# An antibody against a DUF2805 protein, side chain by side chain

A tryptophan stood out from one helix of our target, a DUF2805 domain-containing protein from Burkholderiales, offering its broad ring to an antibody Fv. Every structure and outcome that follows was computed, and none came from a binding experiment.

The target: MAKTAPRLSPEDLKRVIATAWEDRPPYNKVLLEHGIGHGALVALLKRELTPTAYKLWTARGKAAKGPASKSTWPHGR

The starting antibody: VH: EVQLVQSGAEVKKPGSSVKVSCKASGGLFSLLAISWVRQAPGQGLEWMGVIILVFGTTNYAQKFQGRVTITADESTSTAYMELSSLRSEDTAVYYCARPDKVLGPPYYWGQGTLVTVSS VL: NFMLTQPHSVSESPGKTVTISCTRSSGSIGSSIFQWYQQRPGSAPTTVIYENSLRPSGVPDRFSGSIDSSSNSASLTISGLKTEDEADYYCQSFELRRNLYVFGGGTKLTVL

Computed backbone of the complex, before any changes:
Amino acid sequence: MAKTAPRLSPEDLKRVIATAWEDRPPYNKVLLEHGIGHGALVALLKRELTPTAYKLWTARGKAAKGPASKSTWPHGR
Amino acid sequence: EVQLVQSGAEVKKPGSSVKVSCKASGGLFSLLAISWVRQAPGQGLEWMGVIILVFGTTNYAQKFQGRVTITADESTSTAYMELSSLRSEDTAVYYCARPDKVLGPPYYWGQGTLVTVSS
Amino acid sequence: NFMLTQPHSVSESPGKTVTISCTRSSGSIGSSIFQWYQQRPGSAPTTVIYENSLRPSGVPDRFSGSIDSSSNSASLTISGLKTEDEADYYCQSFELRRNLYVFGGGTKLTVL
Repeated sequence: MAKTAPRLSPEDLKRVIATAWEDRPPYNKVLLEHGIGHGALVALLKRELTPTAYKLWTARGKAAKGPASKSTWPHGR
Repeated sequence: EVQLVQSGAEVKKPGSSVKVSCKASGGLFSLLAISWVRQAPGQGLEWMGVIILVFGTTNYAQKFQGRVTITADESTSTAYMELSSLRSEDTAVYYCARPDKVLGPPYYWGQGTLVTVSS
Repeated sequence: NFMLTQPHSVSESPGKTVTISCTRSSGSIGSSIFQWYQQRPGSAPTTVIYENSLRPSGVPDRFSGSIDSSSNSASLTISGLKTEDEADYYCQSFELRRNLYVFGGGTKLTVL
């Protein structure tokens, strides 16, 4: 089963991006709400985001690792 | 085809406000990030702020914080920049710009809107 | 915050090569993503380089961009210079950690 970036309508792409920016690895909220697994999400965002935005998204995800109720970014932790 | 079409030139008095529009086409408006950049006569480009429509957020350069308001109307695919308490040094051409893809730095530019502040 | 410093003006003959520098005043350039804009008199800026070294469709391959960490600078290089290249050129960086946009002061290119 190959990981390929899904083809989304512009409206669905907006919703996925908004969910992905709020979500944390392994992106279970994206999977639950949009049916997109982590690998497919990475392929999608790498295609649809500018390289600058993709780097920001991955950096945010790494900093947010930890219990779901805790984040180092919004609170400076 | 991506286009950013701005409103026409304006002449304003000191102490008033100006609101410049930027109509975007060529893609889903709510995926855009619209930046505003100005250029005073004979001067360089100066970034003012951005509205990030996918998130519904704004970010302003510190120099303009408190005087600039960037908004958007999704029903008309139009972003707006309003600058208040105008001074003569605010005389400039005001540009809107958007990234190539979803999010990112300026890539496509509007034609510019001259705002002249004189008494 | 930091500044991006460009030479005020550069000039060169048609057919030759010119390089316009864009030097970051403080902190490492390594976290920055650079764009280059061309602006002809009376016109809006247009993108000639984005994401450090990529060219938009329609921009000739004689335009190139690079980063030099040792001099803490970005560079725009225009080879095979043409009179139509006469314009102002602005570098711009996006400061990833600060979400800040910074423009260089601009460089007037004269083709003589």

Numbering ran sequentially along each chain. Each mutant was built on the best design so far, the incumbent, and compared with it.

## The CDR-H3 loop and the rim of the site

We began with heavy-chain K101Y, in CDR-H3. The lysine had hydrogen-bonded to the backbone of target R47 and lain along E48, L49 and T50. Following the change, predicted binding was sharply reduced. No reliable pose emerged, perhaps because a rigid ring could not follow the lysine's path.

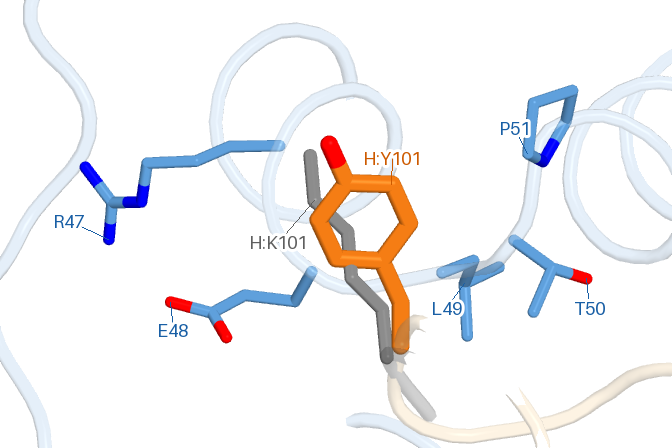
Heavy-chain K101Y beside target R47 to P51, with the old side chain gray, the new one orange and target residues blue. Throughout, dashed lines are the polar contacts of just the one model drawn; the discussion ignores those that don't recur across predictions.

Light-chain L96D replaced a CDR-L3 leucine that only grazed target T52, K55 and L56. By prediction, this mutant might well bind as tightly as the incumbent, which stayed. The aspartate found no steady partner, the pose shifted, and heavy-chain I52 met target P74. The leucine apparently contributed little in this setting.

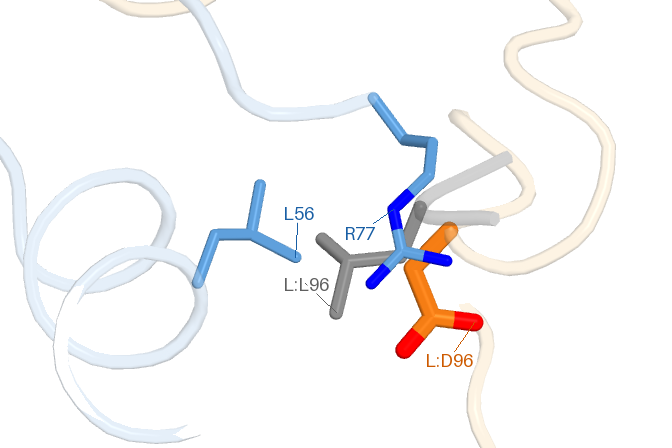
Light-chain L96D near target L56 and R77, with the old binder laid onto the new pose.

Heavy-chain S30Y, in CDR-H1, came with light-chain I33R, in CDR-L1. The serine had rested on target K14, and the isoleucine had brushed T52 and K55. The mutant showed poorer predicted binding. Its pose was uncertain, and either larger side chain could have been responsible.

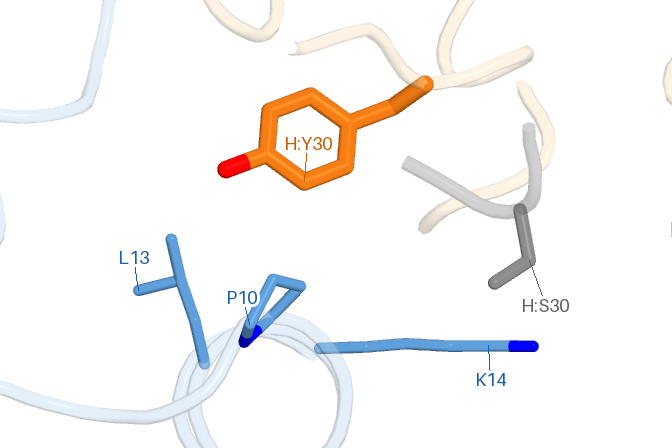
Heavy-chain S30Y, laid onto the earlier pose, near target P10, L13 and K14.

Heavy-chain K101W revisited the lysine lying along target R47 to T50. The computed verdict was a loss. Like tyrosine, tryptophan gave no dependable pose, suggesting that this position suited a flexible, positively charged side chain better than an aromatic one.

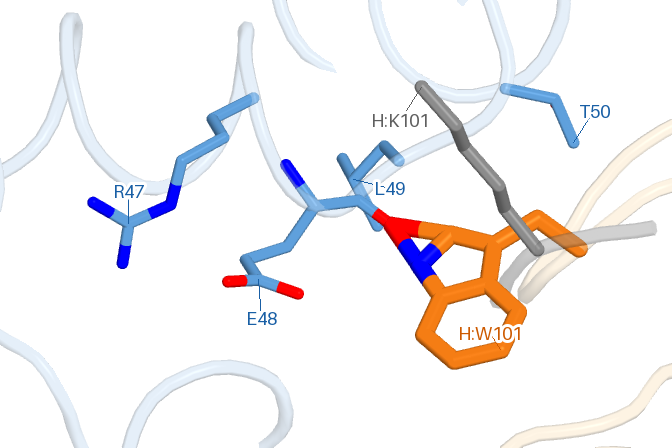
Heavy-chain K101W beside target R47, E48, L49 and T50.

Heavy-chain G104N altered a CDR-H3 glycine that scarcely reached target T50. Following the change, modelled binding fell steeply. The antibody could not be placed with confidence; possibly the loop needed glycine's small size or backbone freedom.

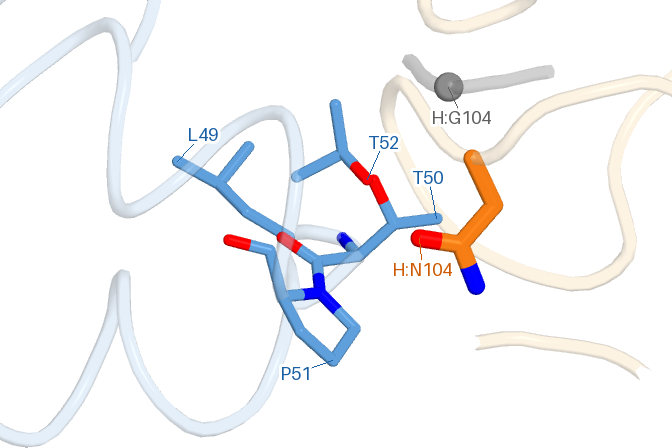
Heavy-chain G104N, laid onto the earlier pose, near target L49 to T52.

## The light chain and the helix around target T52

Light-chain I33V trimmed one carbon from the isoleucine that skimmed target T52 and K55. Taken alone, this change was predicted to tighten binding greatly, and the mutant became the incumbent. Valine settled on target T52, while light-chain L96 gained target W21 and A53 and light-chain R97 reached target L56. The shorter side chain probably let neighbouring CDR-L3 seat more closely.

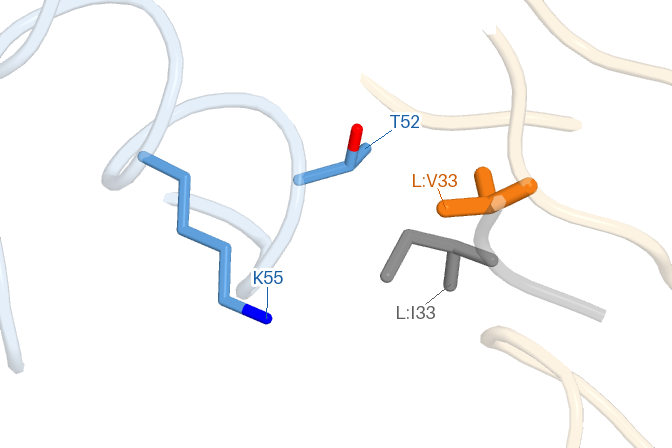
Light-chain I33V beside target T52 and K55.

Light-chain L96W enlarged the leucine that now lay against target W21, A53 and L56. The mutant showed poorer predicted binding. Tryptophan kept only L56, the pose moved, and light-chain R97 lost that same target residue. New heavy-chain contacts with target P10 and E48 did not compensate. The ring was likely too bulky for the leucine's niche.

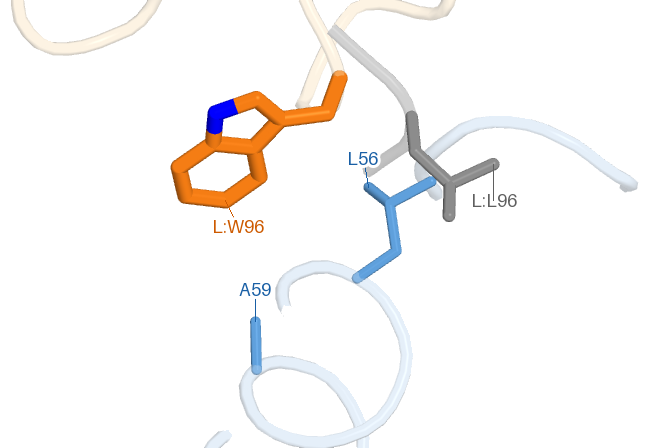
Light-chain L96W near target L56 and A59, with the old binder laid onto the new pose.

Light-chain L96I put an isomer in place of that leucine on target W21, A53 and L56. The computed verdict was a heavy loss. Again only L56 remained in reach, and light-chain R97 let go of it, although contacts with target W73 and P74 appeared elsewhere. Shape evidently mattered, since isoleucine is similarly greasy but branches nearer the backbone.

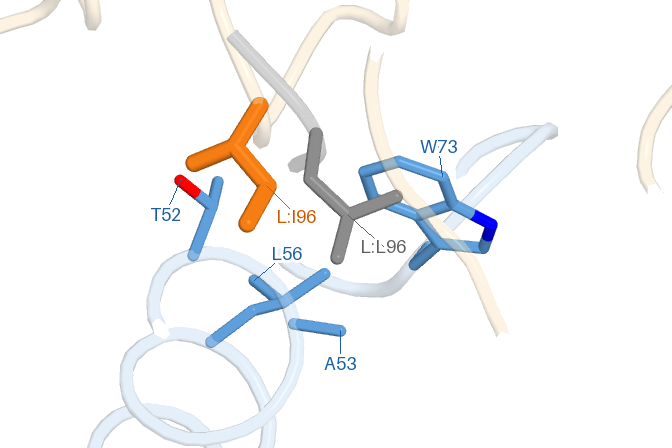
Light-chain L96I near target T52, A53, L56 and W73, with the old binder laid onto the new pose.

Heavy-chain L103H and light-chain L96F together replaced the CDR-H3 and CDR-L3 leucines that shared target W21 and A53. Following these changes, predicted binding was greatly reduced. No trustworthy pose remained. The hydrophobic cluster may have been disrupted, but this mutant could not apportion the blame.

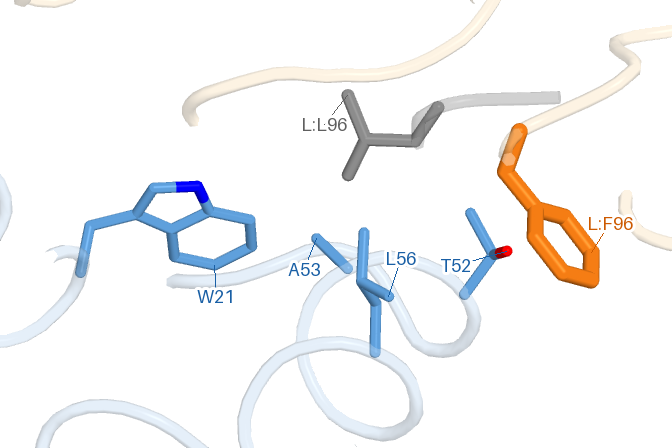
Light-chain L96F, laid onto the earlier pose, near target W21, T52, A53 and L56.

## The CDR-H1 and CDR-L1 flanks

Heavy-chain L28I changed the CDR-H1 leucine resting on target P10. By prediction, this mutant might well bind more tightly, and it became the incumbent. Isoleucine still touched P10, while heavy-chain V54 lost target K14 and light-chain F94 lost target T52. These contacts did not explain the gain.

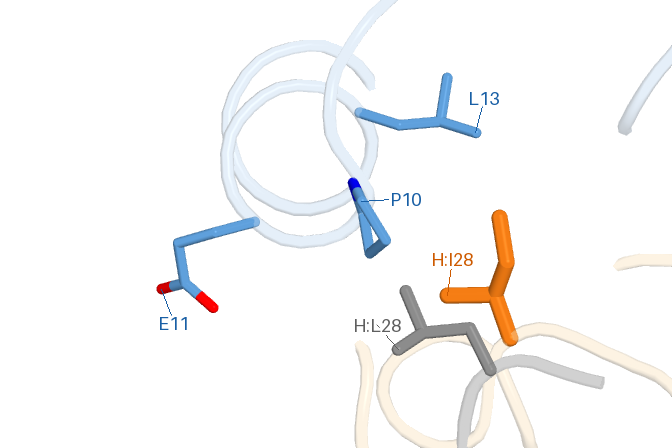
Heavy-chain L28I beside target P10, E11 and L13.

Light-chain V33Q exchanged the valine on target T52 for a longer, polar residue. The mutant showed much poorer predicted binding. Glutamine kept the contact and even hydrogen-bonded to T52, but heavy-chain V102 lost its backbone bond to target T50. The extra length plausibly disturbed the seating of CDR-H3.

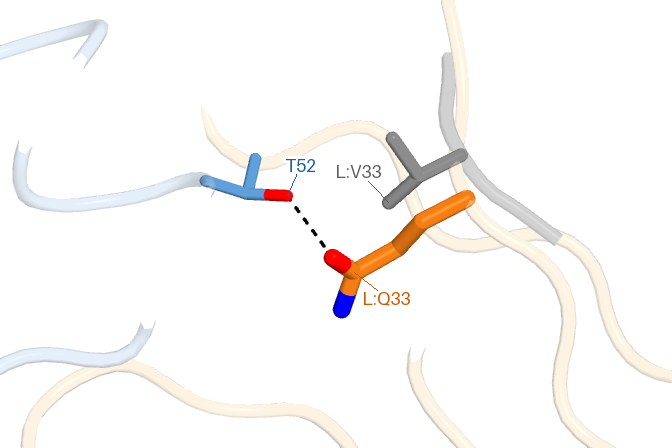
Light-chain V33Q beside target T52.

Heavy-chain L31T shortened a CDR-H1 leucine lying on target L13 and K14. The computed verdict was neutral, so the leucine stayed. Threonine held both contacts, heavy-chain S30 hydrogen-bonded to the backbone of target P10, and heavy-chain V54 reached target K14 and A18. Those additions may have offset the smaller hydrophobic surface.

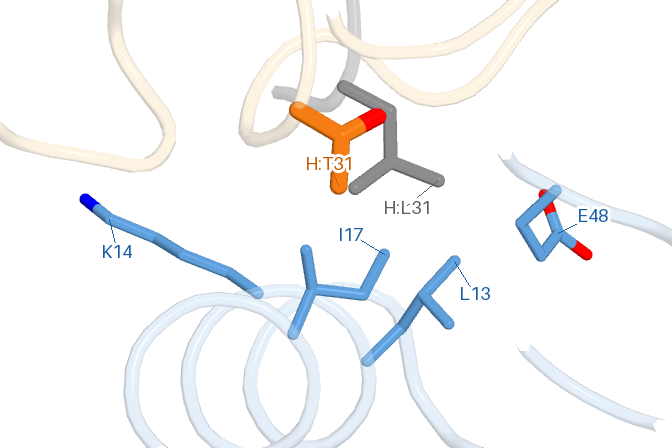
Heavy-chain L31T near target L13, K14, I17 and E48.

## The light-chain loops and CDR-H2

Light-chain N99F and Y101L changed two CDR-L3 residues, neither in steady contact with the target. Following these changes, predicted binding was enhanced, and both entered the incumbent. The phenylalanine met target W73, as did heavy-chain I52 and F55, and the latter also gained target A18. The new leucine found no lasting partner. A hydrophobic cluster around W73 seemed the likely benefit, though neither change was tested alone.

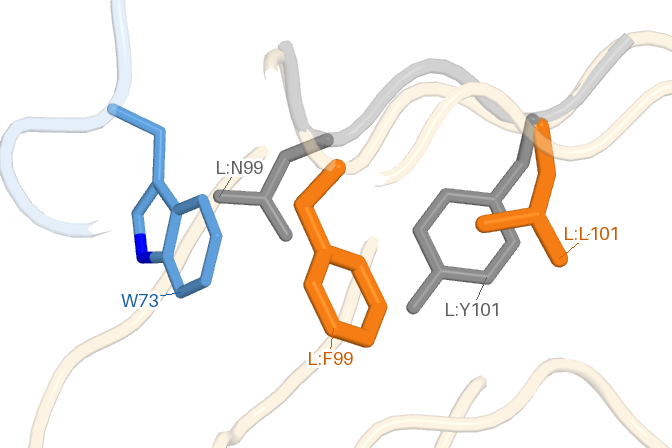
Light-chain N99F and Y101L with target W73, the old binder laid onto the new pose.

Heavy-chain L53V, in CDR-H2, was paired with light-chain L96K. The first leucine's backbone had hydrogen-bonded to target K14, and the second had nestled among target W21, T52, A53, L56 and W73. This mutant was predicted to bind far less tightly, and its pose was unresolved. Burying a charge was a plausible cost, although the valine could also have contributed.

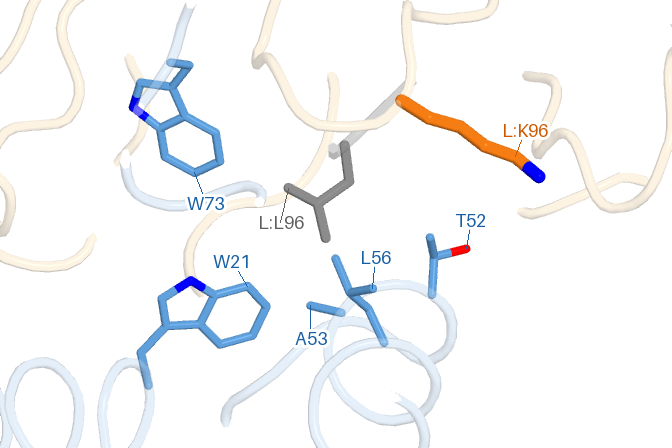
Light-chain L96K, laid onto the earlier pose, among target W21, T52, A53, L56 and W73.

Light-chain V33H put a ring where valine touched target T52. The mutant showed much poorer modelled binding. Histidine still met T52, and CDR-H3 added contacts with target E48 and T50. However, heavy-chain L31 lost target I17, and light-chain R97 lost its backbone bond to target S71. As with isoleucine and glutamine, exceeding valine's size seemed to unsettle the wider fit.

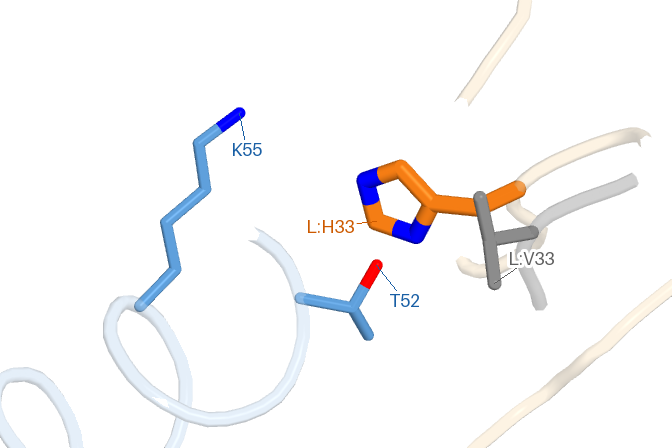
Light-chain V33H beside target T52 and K55.

## The tip of CDR-H3

Heavy-chain V102Y replaced a valine that sat against target I17, E48 and L49 and paired its backbone with those of E48 and T50. The computed verdict was a large loss. Tyrosine preserved the backbone bonds and the E48 contact but gave up I17 and L49, even as its loop neighbours gained contacts. Presumably the ring could not fit where valine had tucked in.

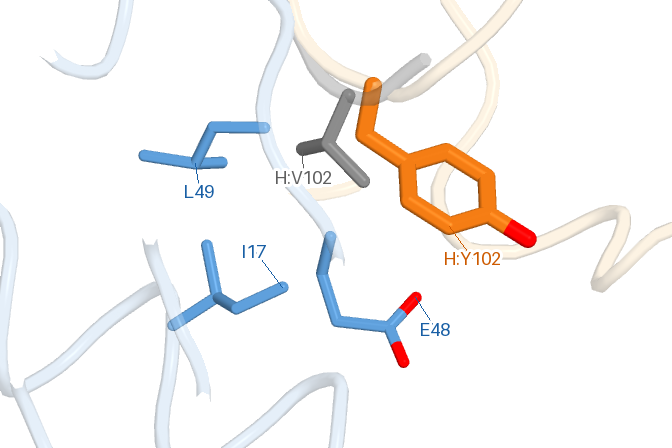
Heavy-chain V102Y beside target I17, E48 and L49.

Heavy-chain L103H, now by itself, replaced the leucine on target W21 and A53. Following the change, predicted binding dropped sharply. Histidine retained A53 and made a backbone hydrogen bond to target T50, but lost W21. Other contacts were reshuffled, and heavy-chain L53 lost its bond to target K14. A polar ring was probably a poor substitute for leucine against the tryptophan.

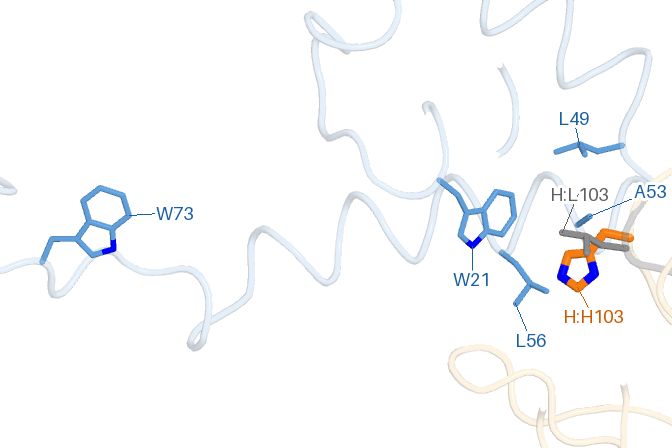
Heavy-chain L103H near target W21, L49, A53, L56 and W73.

## The whole interface

The best design carried heavy-chain L28I with light-chain I33V, N99F and Y101L. It was predicted to bind far better than the start, with a confidently modelled interface.

Its sequence: VH: EVQLVQSGAEVKKPGSSVKVSCKASGGIFSLLAISWVRQAPGQGLEWMGVIILVFGTTNYAQKFQGRVTITADESTSTAYMELSSLRSEDTAVYYCARPDKVLGPPYYWGQGTLVTVSS VL: NFMLTQPHSVSESPGKTVTISCTRSSGSIGSSVFQWYQQRPGSAPTTVIYENSLRPSGVPDRFSGSIDSSSNSASLTISGLKTEDEADYYCQSFELRRFLLVFGGGTKLTVL

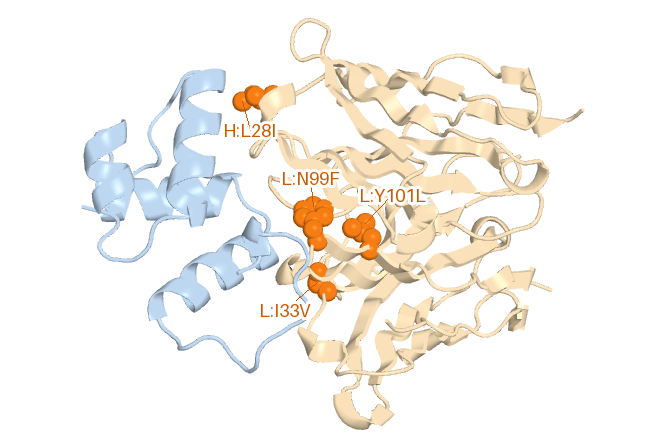
The final complex, with the target pale blue, the binder pale orange and side chains that differ from the start as orange spheres.

So what did this target want? At the centre, the predictions favored leucines at heavy-chain 103 and light-chain 96, both against target W21 and A53. Beside them, they favored compact heavy-chain V102, touching target I17 and L49 while pairing with the target backbone, along with flexible heavy-chain K101 and tiny G104.

Around that centre, they favored a small valine at light-chain 33 against target T52, and isoleucine at heavy-chain 28 on target P10. Phenylalanine at light-chain 99 against target W73 was favored too, at least alongside light-chain L101. Heavy-chain 31 accepted either leucine or threonine.

The predictions argued against aromatic rings at heavy-chain 101 to 103, larger residues at light-chain 33, and replacing light-chain L96 once it was seated, even with its own isomer.